The starting design is a 66-residue, three-helix minibinder modelled against cobalt-precorrin-2 C(20)-methyltransferase from Salmonella typhimurium.

Target: MNGKLYALSTGPGAPDLITVRAARILGSLDILYAPAGRKGGDSLALSIVRDYLGEQTEVRCCHFPMSADGAEKEAVWNEVAAALTAEVEAGKQVGFITLGDAMLFSTWIFLLQRIGCPEWLEIVPGVTSFAAIAARAKMPLAIERQSLAVISCTAPEAEIAQALQQHDSLVLMKVYGRFARIKALLAQAGLLECALMMSEATLPGEQCWRHLHEVNDDRPLPYFSTILVNKQWEYAE

Starting binder: MNKADEKVFKAMKQVFKDLSDKETEELMEEMLEYLEKKGKELDPNSQEDLEEFLDDAGEYGYGGLN

All structures and interface effects described here are computed, not measured. Replacements are always in the binder, and residues with three-letter names are the target's unless marked otherwise.

The end of the first helix rests on Tyr176 and Tyr223, while the second runs past Lys39 and Met66. The third presents acidic side chains to Lys174, Arg178 and Arg181. It leads into a short tail, positions 63 to 66, which hydrogen-bonds to Phe105, Thr107 and Ser129.

## Variant 1

Glycine 64 to serine and leucine 65 to aspartate leave predicted binding about the same. The serine bonds to the Leu99 backbone, and the aspartate trades packing on Phe105 and Met173 for a salt bridge with Lys174. Polar gains may offset nonpolar losses. The starting design remains the baseline.

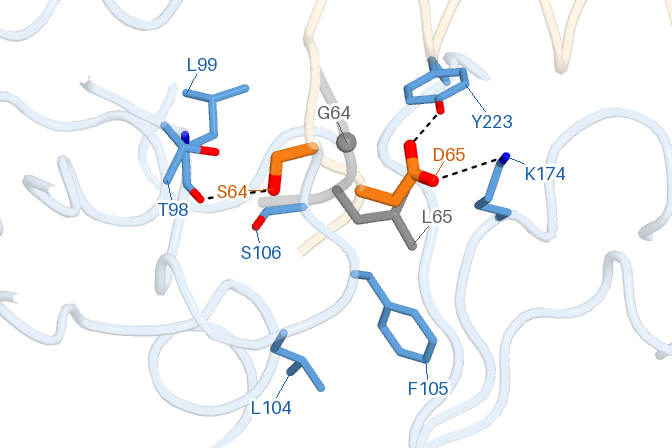
Leucine 65 to aspartate and glycine 64 to serine, old side chains gray and new orange, with target residues including Leu99 and Lys174 blue. In every panel, a dashed line is a polar contact in that particular model; the description keeps to bonds found in a majority of the models.

## Variant 2

Leucine 19 to glutamate with glutamate 51 to glutamine is computed to be neutral and is not kept. Loop position 19 gains a salt bridge to Arg38, while position 51 gives up its bridge to Arg181 to lie along Tyr176, Gly177 and Arg178. The binder's Val15 also loses its backbone bond to Tyr223.

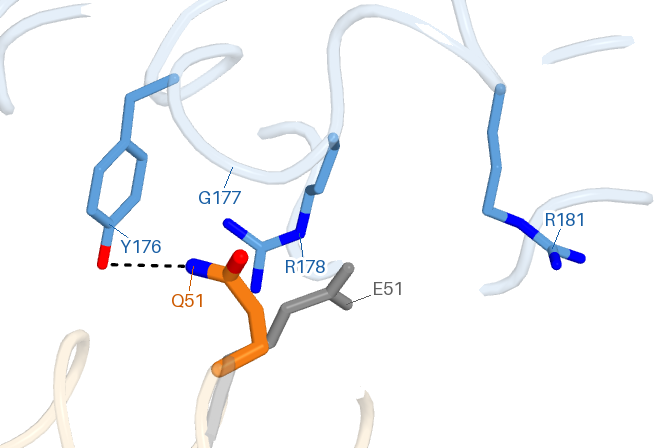
Glutamate 51 to glutamine beside Tyr176, Arg178 and Arg181.

## Variant 3

With glutamate 23 to glutamine, glutamate 26 to aspartate, aspartate 56 to methionine and asparagine 66 to proline, the modelled interface improves. Second-helix positions 23 and 26 now meet Lys39, at the cost of a salt bridge to Arg38. The methionine exchanges a Ser67 hydrogen bond for packing against Met66, and the proline adds Leu99 while still holding Ser129. Extra nonpolar contact may explain the gain, though no replacement is isolated. All four enter the baseline.

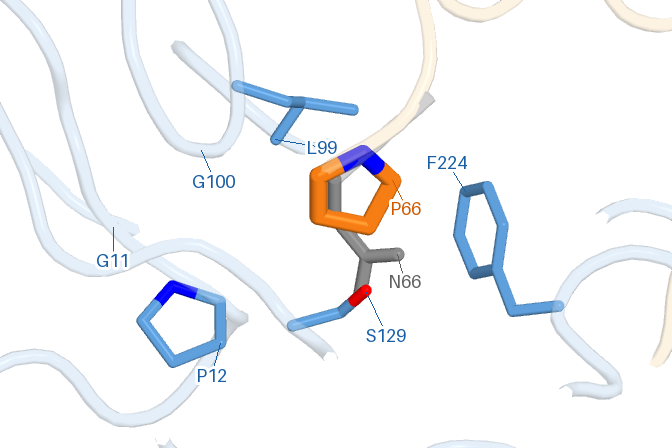
Asparagine 66 to proline among Pro12, Leu99, Ser129 and Phe224.

## Variant 4

Glutamine 23 to aspartate and glycine 63 to histidine are predicted to impair binding and are dropped. The aspartate restores the Arg38 salt bridge, but the tail loses its backbone-to-backbone bond with Thr107. The binder shifts, also giving up contacts with Pro220 and Met66.

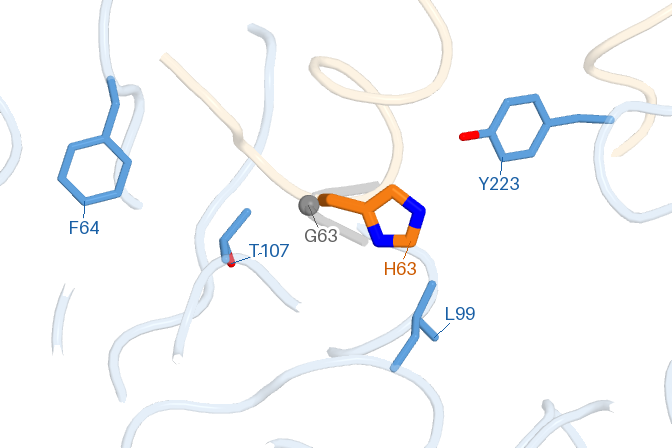
Glycine 63 to histidine near Phe64, Leu99 and Thr107.

## Variant 5

Changing glycine 63 to arginine and proline 66 to tyrosine is computed to be unfavorable, so the baseline stands. In a shifted pose, the arginine lies near Lys73 and the tyrosine lacks the proline's hold on Pro12 and Ser129. Charge repulsion and added bulk could both contribute.

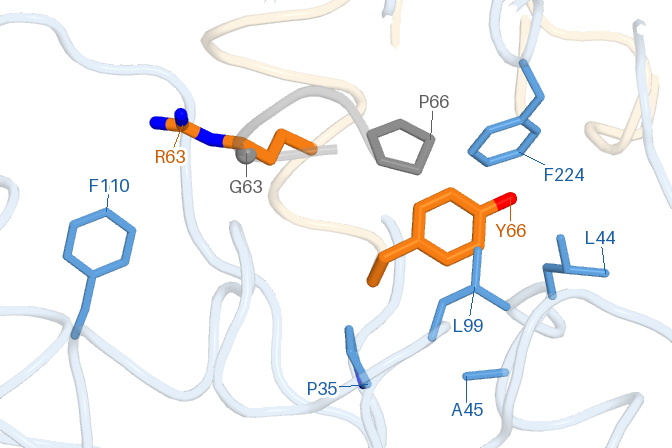
Proline 66 to tyrosine and glycine 63 to arginine near Leu44, Leu99 and Phe224, with the old binder overlaid on the new pose.

## Variant 6

The variant combining glutamine 14 to histidine, glutamate 51 to glutamine, glutamate 59 to tyrosine and proline 66 to histidine is expected to be a weaker binder. Position 14 still touches Pro220, but the third helix loses its salt bridges to Arg181 and Lys174, and the tail releases Ser129. The cost cannot be assigned to one replacement, and none is kept.

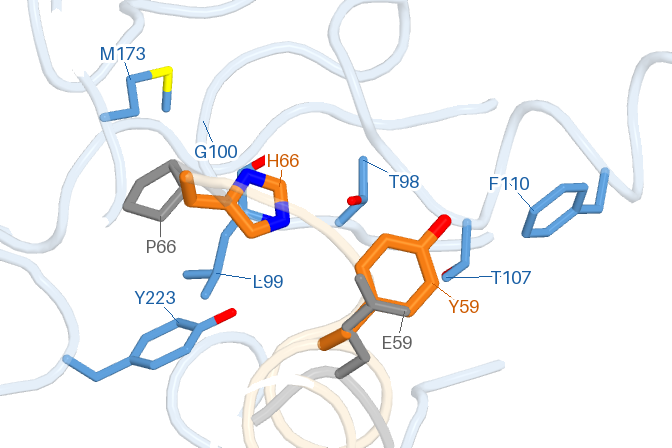
Proline 66 to histidine and glutamate 59 to tyrosine with Leu99, Thr107 and Phe110.

## Variant 7

Aspartate 18 to histidine and glutamate 51 to leucine are predicted to improve binding and join the baseline. Loop position 18, previously without a steady partner, reaches Leu44. The leucine forgoes the Arg181 salt bridge to rest on Tyr176 and Gly177. This new packing may outweigh the losses, which include a looser tail as the binder shifts.

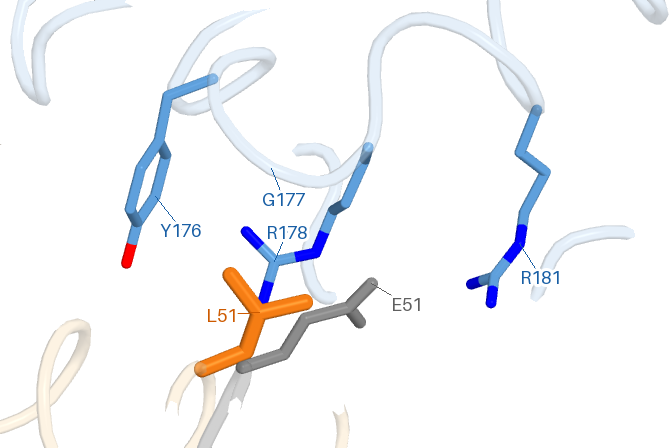
Glutamate 51 to leucine beside Tyr176, Gly177 and Arg181.

## Variant 8

Glycine 63 to leucine and proline 66 to asparagine make little computed difference, leaving the baseline unchanged. Both old residues only graze the target in this pose. The leucine gains a backbone bond to Leu44 and the asparagine bonds to Thr98 and Leu99, so the contacts do not explain the lack of benefit.

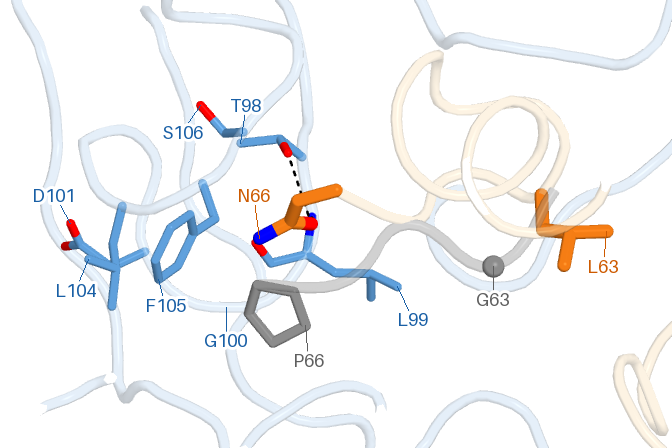
Proline 66 to asparagine and glycine 63 to leucine near Thr98, Leu99 and Ser106, with the old binder overlaid on the new pose.

## Variant 9

With glycine 61 to alanine and leucine 65 to tyrosine, the design is predicted to bind more tightly, and both are carried forward. The alanine, in the third helix, has no steady target contact. The tyrosine keeps leucine's packing on Tyr223 and Phe224, adds Met173 and Lys174, and hydrogen-bonds to the backbones of Lys174, Tyr223 and Ser225. As the pose shifts, the tail regains its bonds to Phe105 and Thr107. A hydroxyl-tipped ring seems well suited here, although alanine may help by steadying the helix.

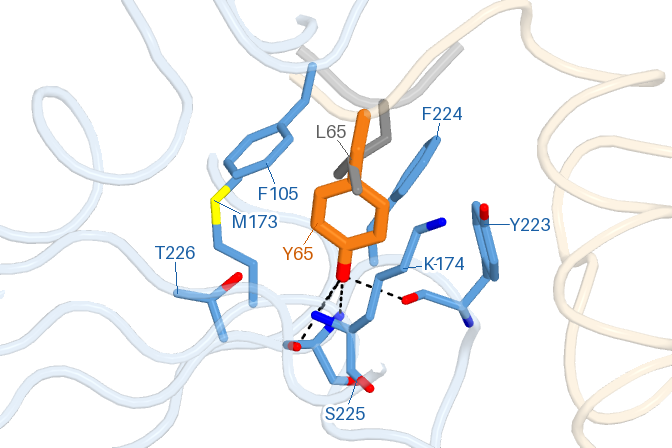
Leucine 65 to tyrosine among Met173, Lys174, Tyr223 and Ser225.

## Variant 10

Predicted binding holds level after tyrosine 62 to lysine and proline 66 to leucine, and neither is retained. Position 62, ending the third helix, loses its packing on Leu44, Leu99, Tyr223 and Phe224 and brings a like charge near Lys174. The binder moves, and the leucine takes up Tyr223 and Phe224, perhaps compensating.

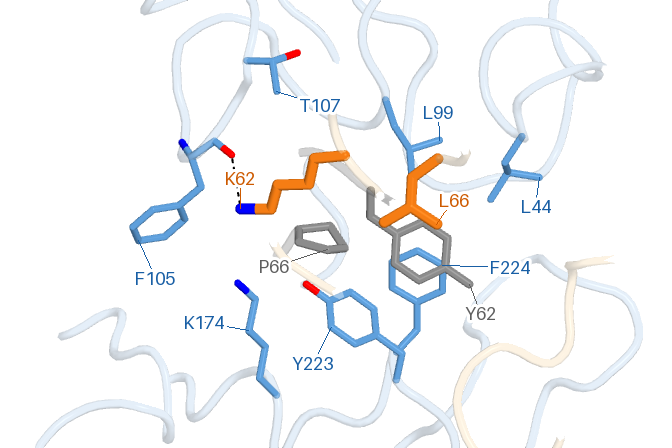
Proline 66 to leucine and tyrosine 62 to lysine near Lys174, Tyr223 and Phe224, with the old binder overlaid on the new pose.

## Variant 11

Glycine 63 to glutamine, glycine 64 to isoleucine, tyrosine 65 to isoleucine and proline 66 to asparagine come together, and the modelled interface deteriorates sharply. The pose changes, and the tail loses its bonds to Phe105, Thr107 and Ser129, along with those of the tyrosine side chain. New contacts with Phe64 and Gly37 apparently cannot substitute. The baseline stays.

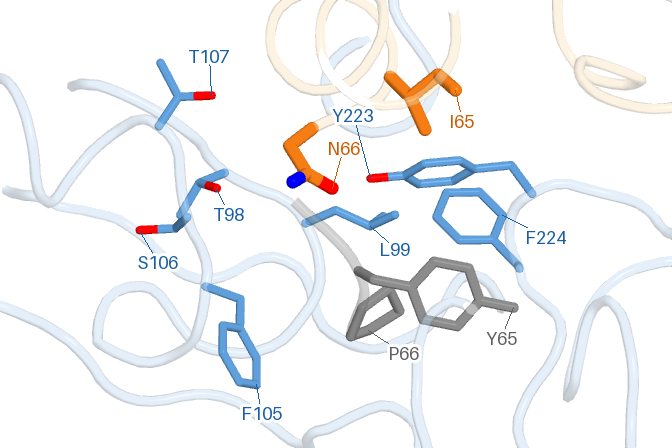
Tyrosine 65 to isoleucine and proline 66 to asparagine near Leu99, Phe105 and Tyr223, with the old binder overlaid on the new pose.

## Variant 12

Lysine 17 to isoleucine with glycine 63 to glutamine is computed to be roughly neutral and is set aside. The isoleucine preserves the loop's packing on Glu200 and Pro222. The glutamine keeps the backbone bonding to Thr107 and adds a side-chain bond, suggesting that position 63 can tolerate a side chain when that pairing survives.

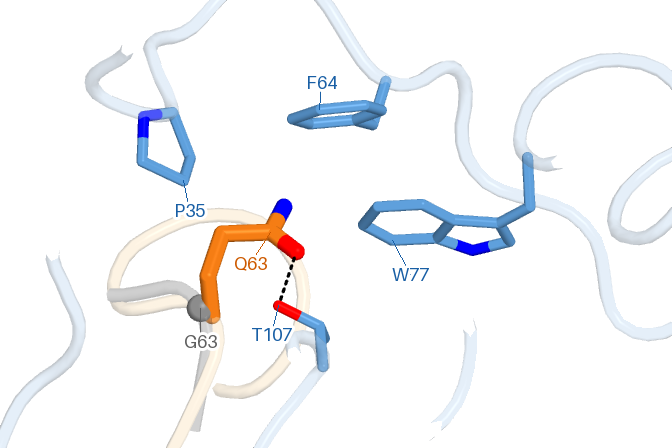
Glycine 63 to glutamine beside Pro35 and Thr107.

## Variant 13

With methionine 31 to leucine and glycine 63 to asparagine, the design is predicted to bind more weakly, so both are discarded. Position 31, in the second helix, still meets Met66. The pose shifts, however, and position 63 loses its backbone pairing with Thr107, a plausible but unisolated cause.

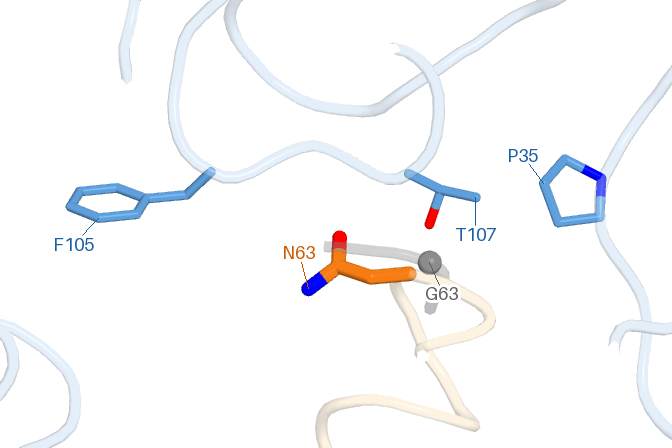
Glycine 63 to asparagine with Pro35, Phe105 and Thr107.

## Variant 14

Phenylalanine 16 to histidine and tyrosine 60 to isoleucine are computed to be favorable, giving a new baseline. The histidine keeps the loop against Tyr223. On the third helix, the tyrosine reached Gly37, Arg38, His63, Phe64 and Met66, whereas isoleucine sits on just Pro65 and Met66. The binder's Leu35 also closes on Met66, so a compact nonpolar side chain may fit this loop better.

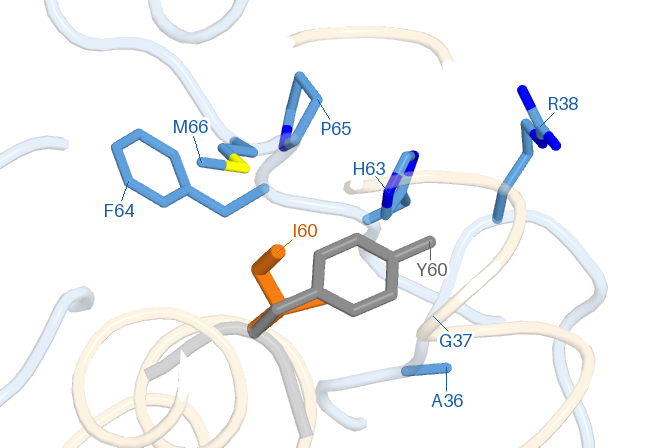
Tyrosine 60 to isoleucine beside His63, Pro65 and Met66.

## Variant 15

Lysine 17 to proline and leucine 54 to glutamate leave predicted binding essentially unchanged and are not adopted. The proline still lies against Pro222 and the third-helix glutamate against Tyr176, suggesting that these contacts accept varied chemistry.

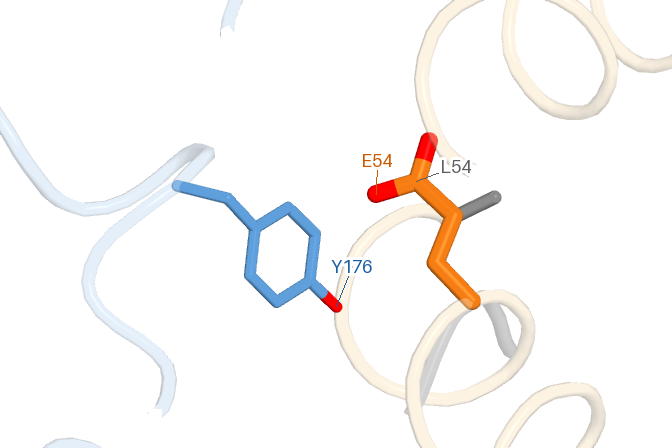
Leucine 54 to glutamate beside Tyr176.

## Variant 16

The variant with valine 15 to leucine and glycine 58 to valine is expected to be a much weaker binder, and the baseline holds. First-helix position 15 keeps its backbone bond to Tyr223 but stops packing against it. Third-helix position 58, which only brushed Tyr223, now rests on it. Crowding around that residue is a reasonable inference, though the contacts alone hardly explain so large a drop.

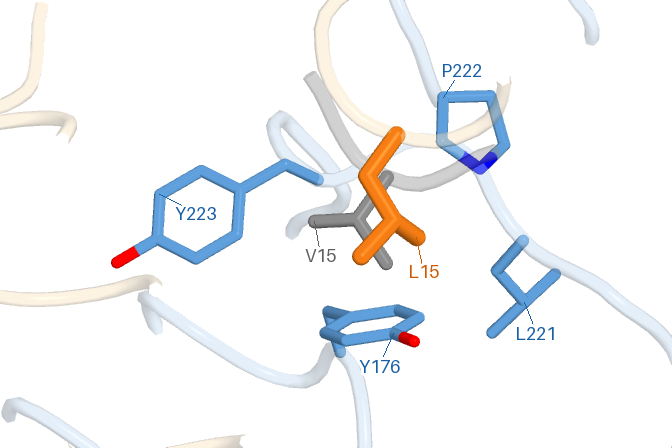
Valine 15 to leucine with Tyr176 and Tyr223.

## Variant 17

Lysine 38 to arginine and tyrosine 65 to aspartate are predicted to impair binding and are not kept. The second-helix arginine preserves the Glu72 salt bridge, while the aspartate loses packing on Met173, Tyr223 and Phe224. Aspartate was tolerated in place of leucine in variant 1, so the cost here probably reflects how much more tyrosine provides.

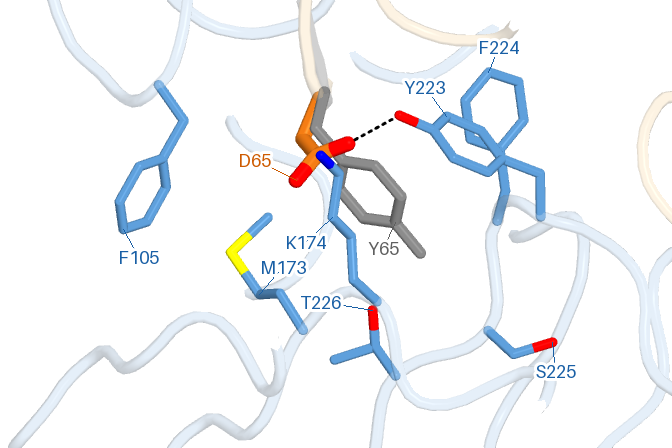
Tyrosine 65 to aspartate among Met173, Lys174, Tyr223 and Phe224.

## What the predictions favor

The best design is variant 14, predicted to bind far more tightly than the start, with a confidently modelled interface.

Final binder: MNKADEKVFKAMKQVHKHLSDKQTEDLMEEMLEYLEKKGKELDPNSQEDLLEFLDMAGEIAYGGYP

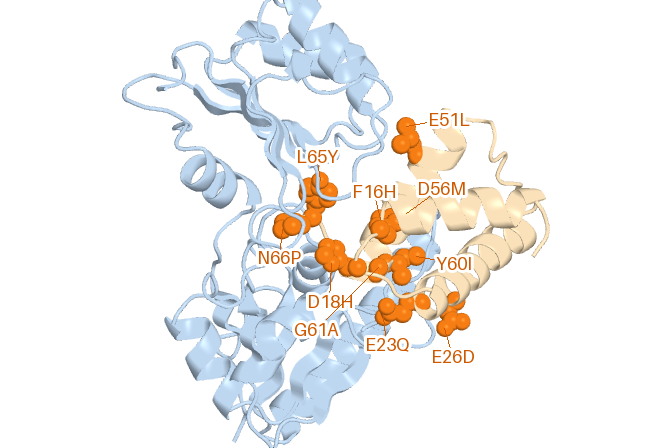
The final complex, target pale blue and binder pale orange, with side chains that differ from the start as orange spheres.

The predictions favor a tail whose backbone bonds to Phe105, Thr107 and Ser129, with tyrosine at binder position 65 supplying both packing and hydrogen bonds. Glycine suits position 63, though glutamine is tolerated, and proline suits 66. Around Tyr176 and Tyr223, the favored binder has Val15, Leu51, Gly58 and Tyr62, with its His18 reaching Leu44. Nonpolar side chains at binder positions 31, 35, 56 and 60 gather around the target's Met66, while acidic ones at 55 and 59 pair with Arg178 and Lys174.

The predictions disfavor enlarging positions 15 and 58 together, removing the ring at 65, placing an aromatic residue at 66, or putting histidine, arginine or asparagine at 63. Because every variant combines replacements, each single-position preference remains an inference.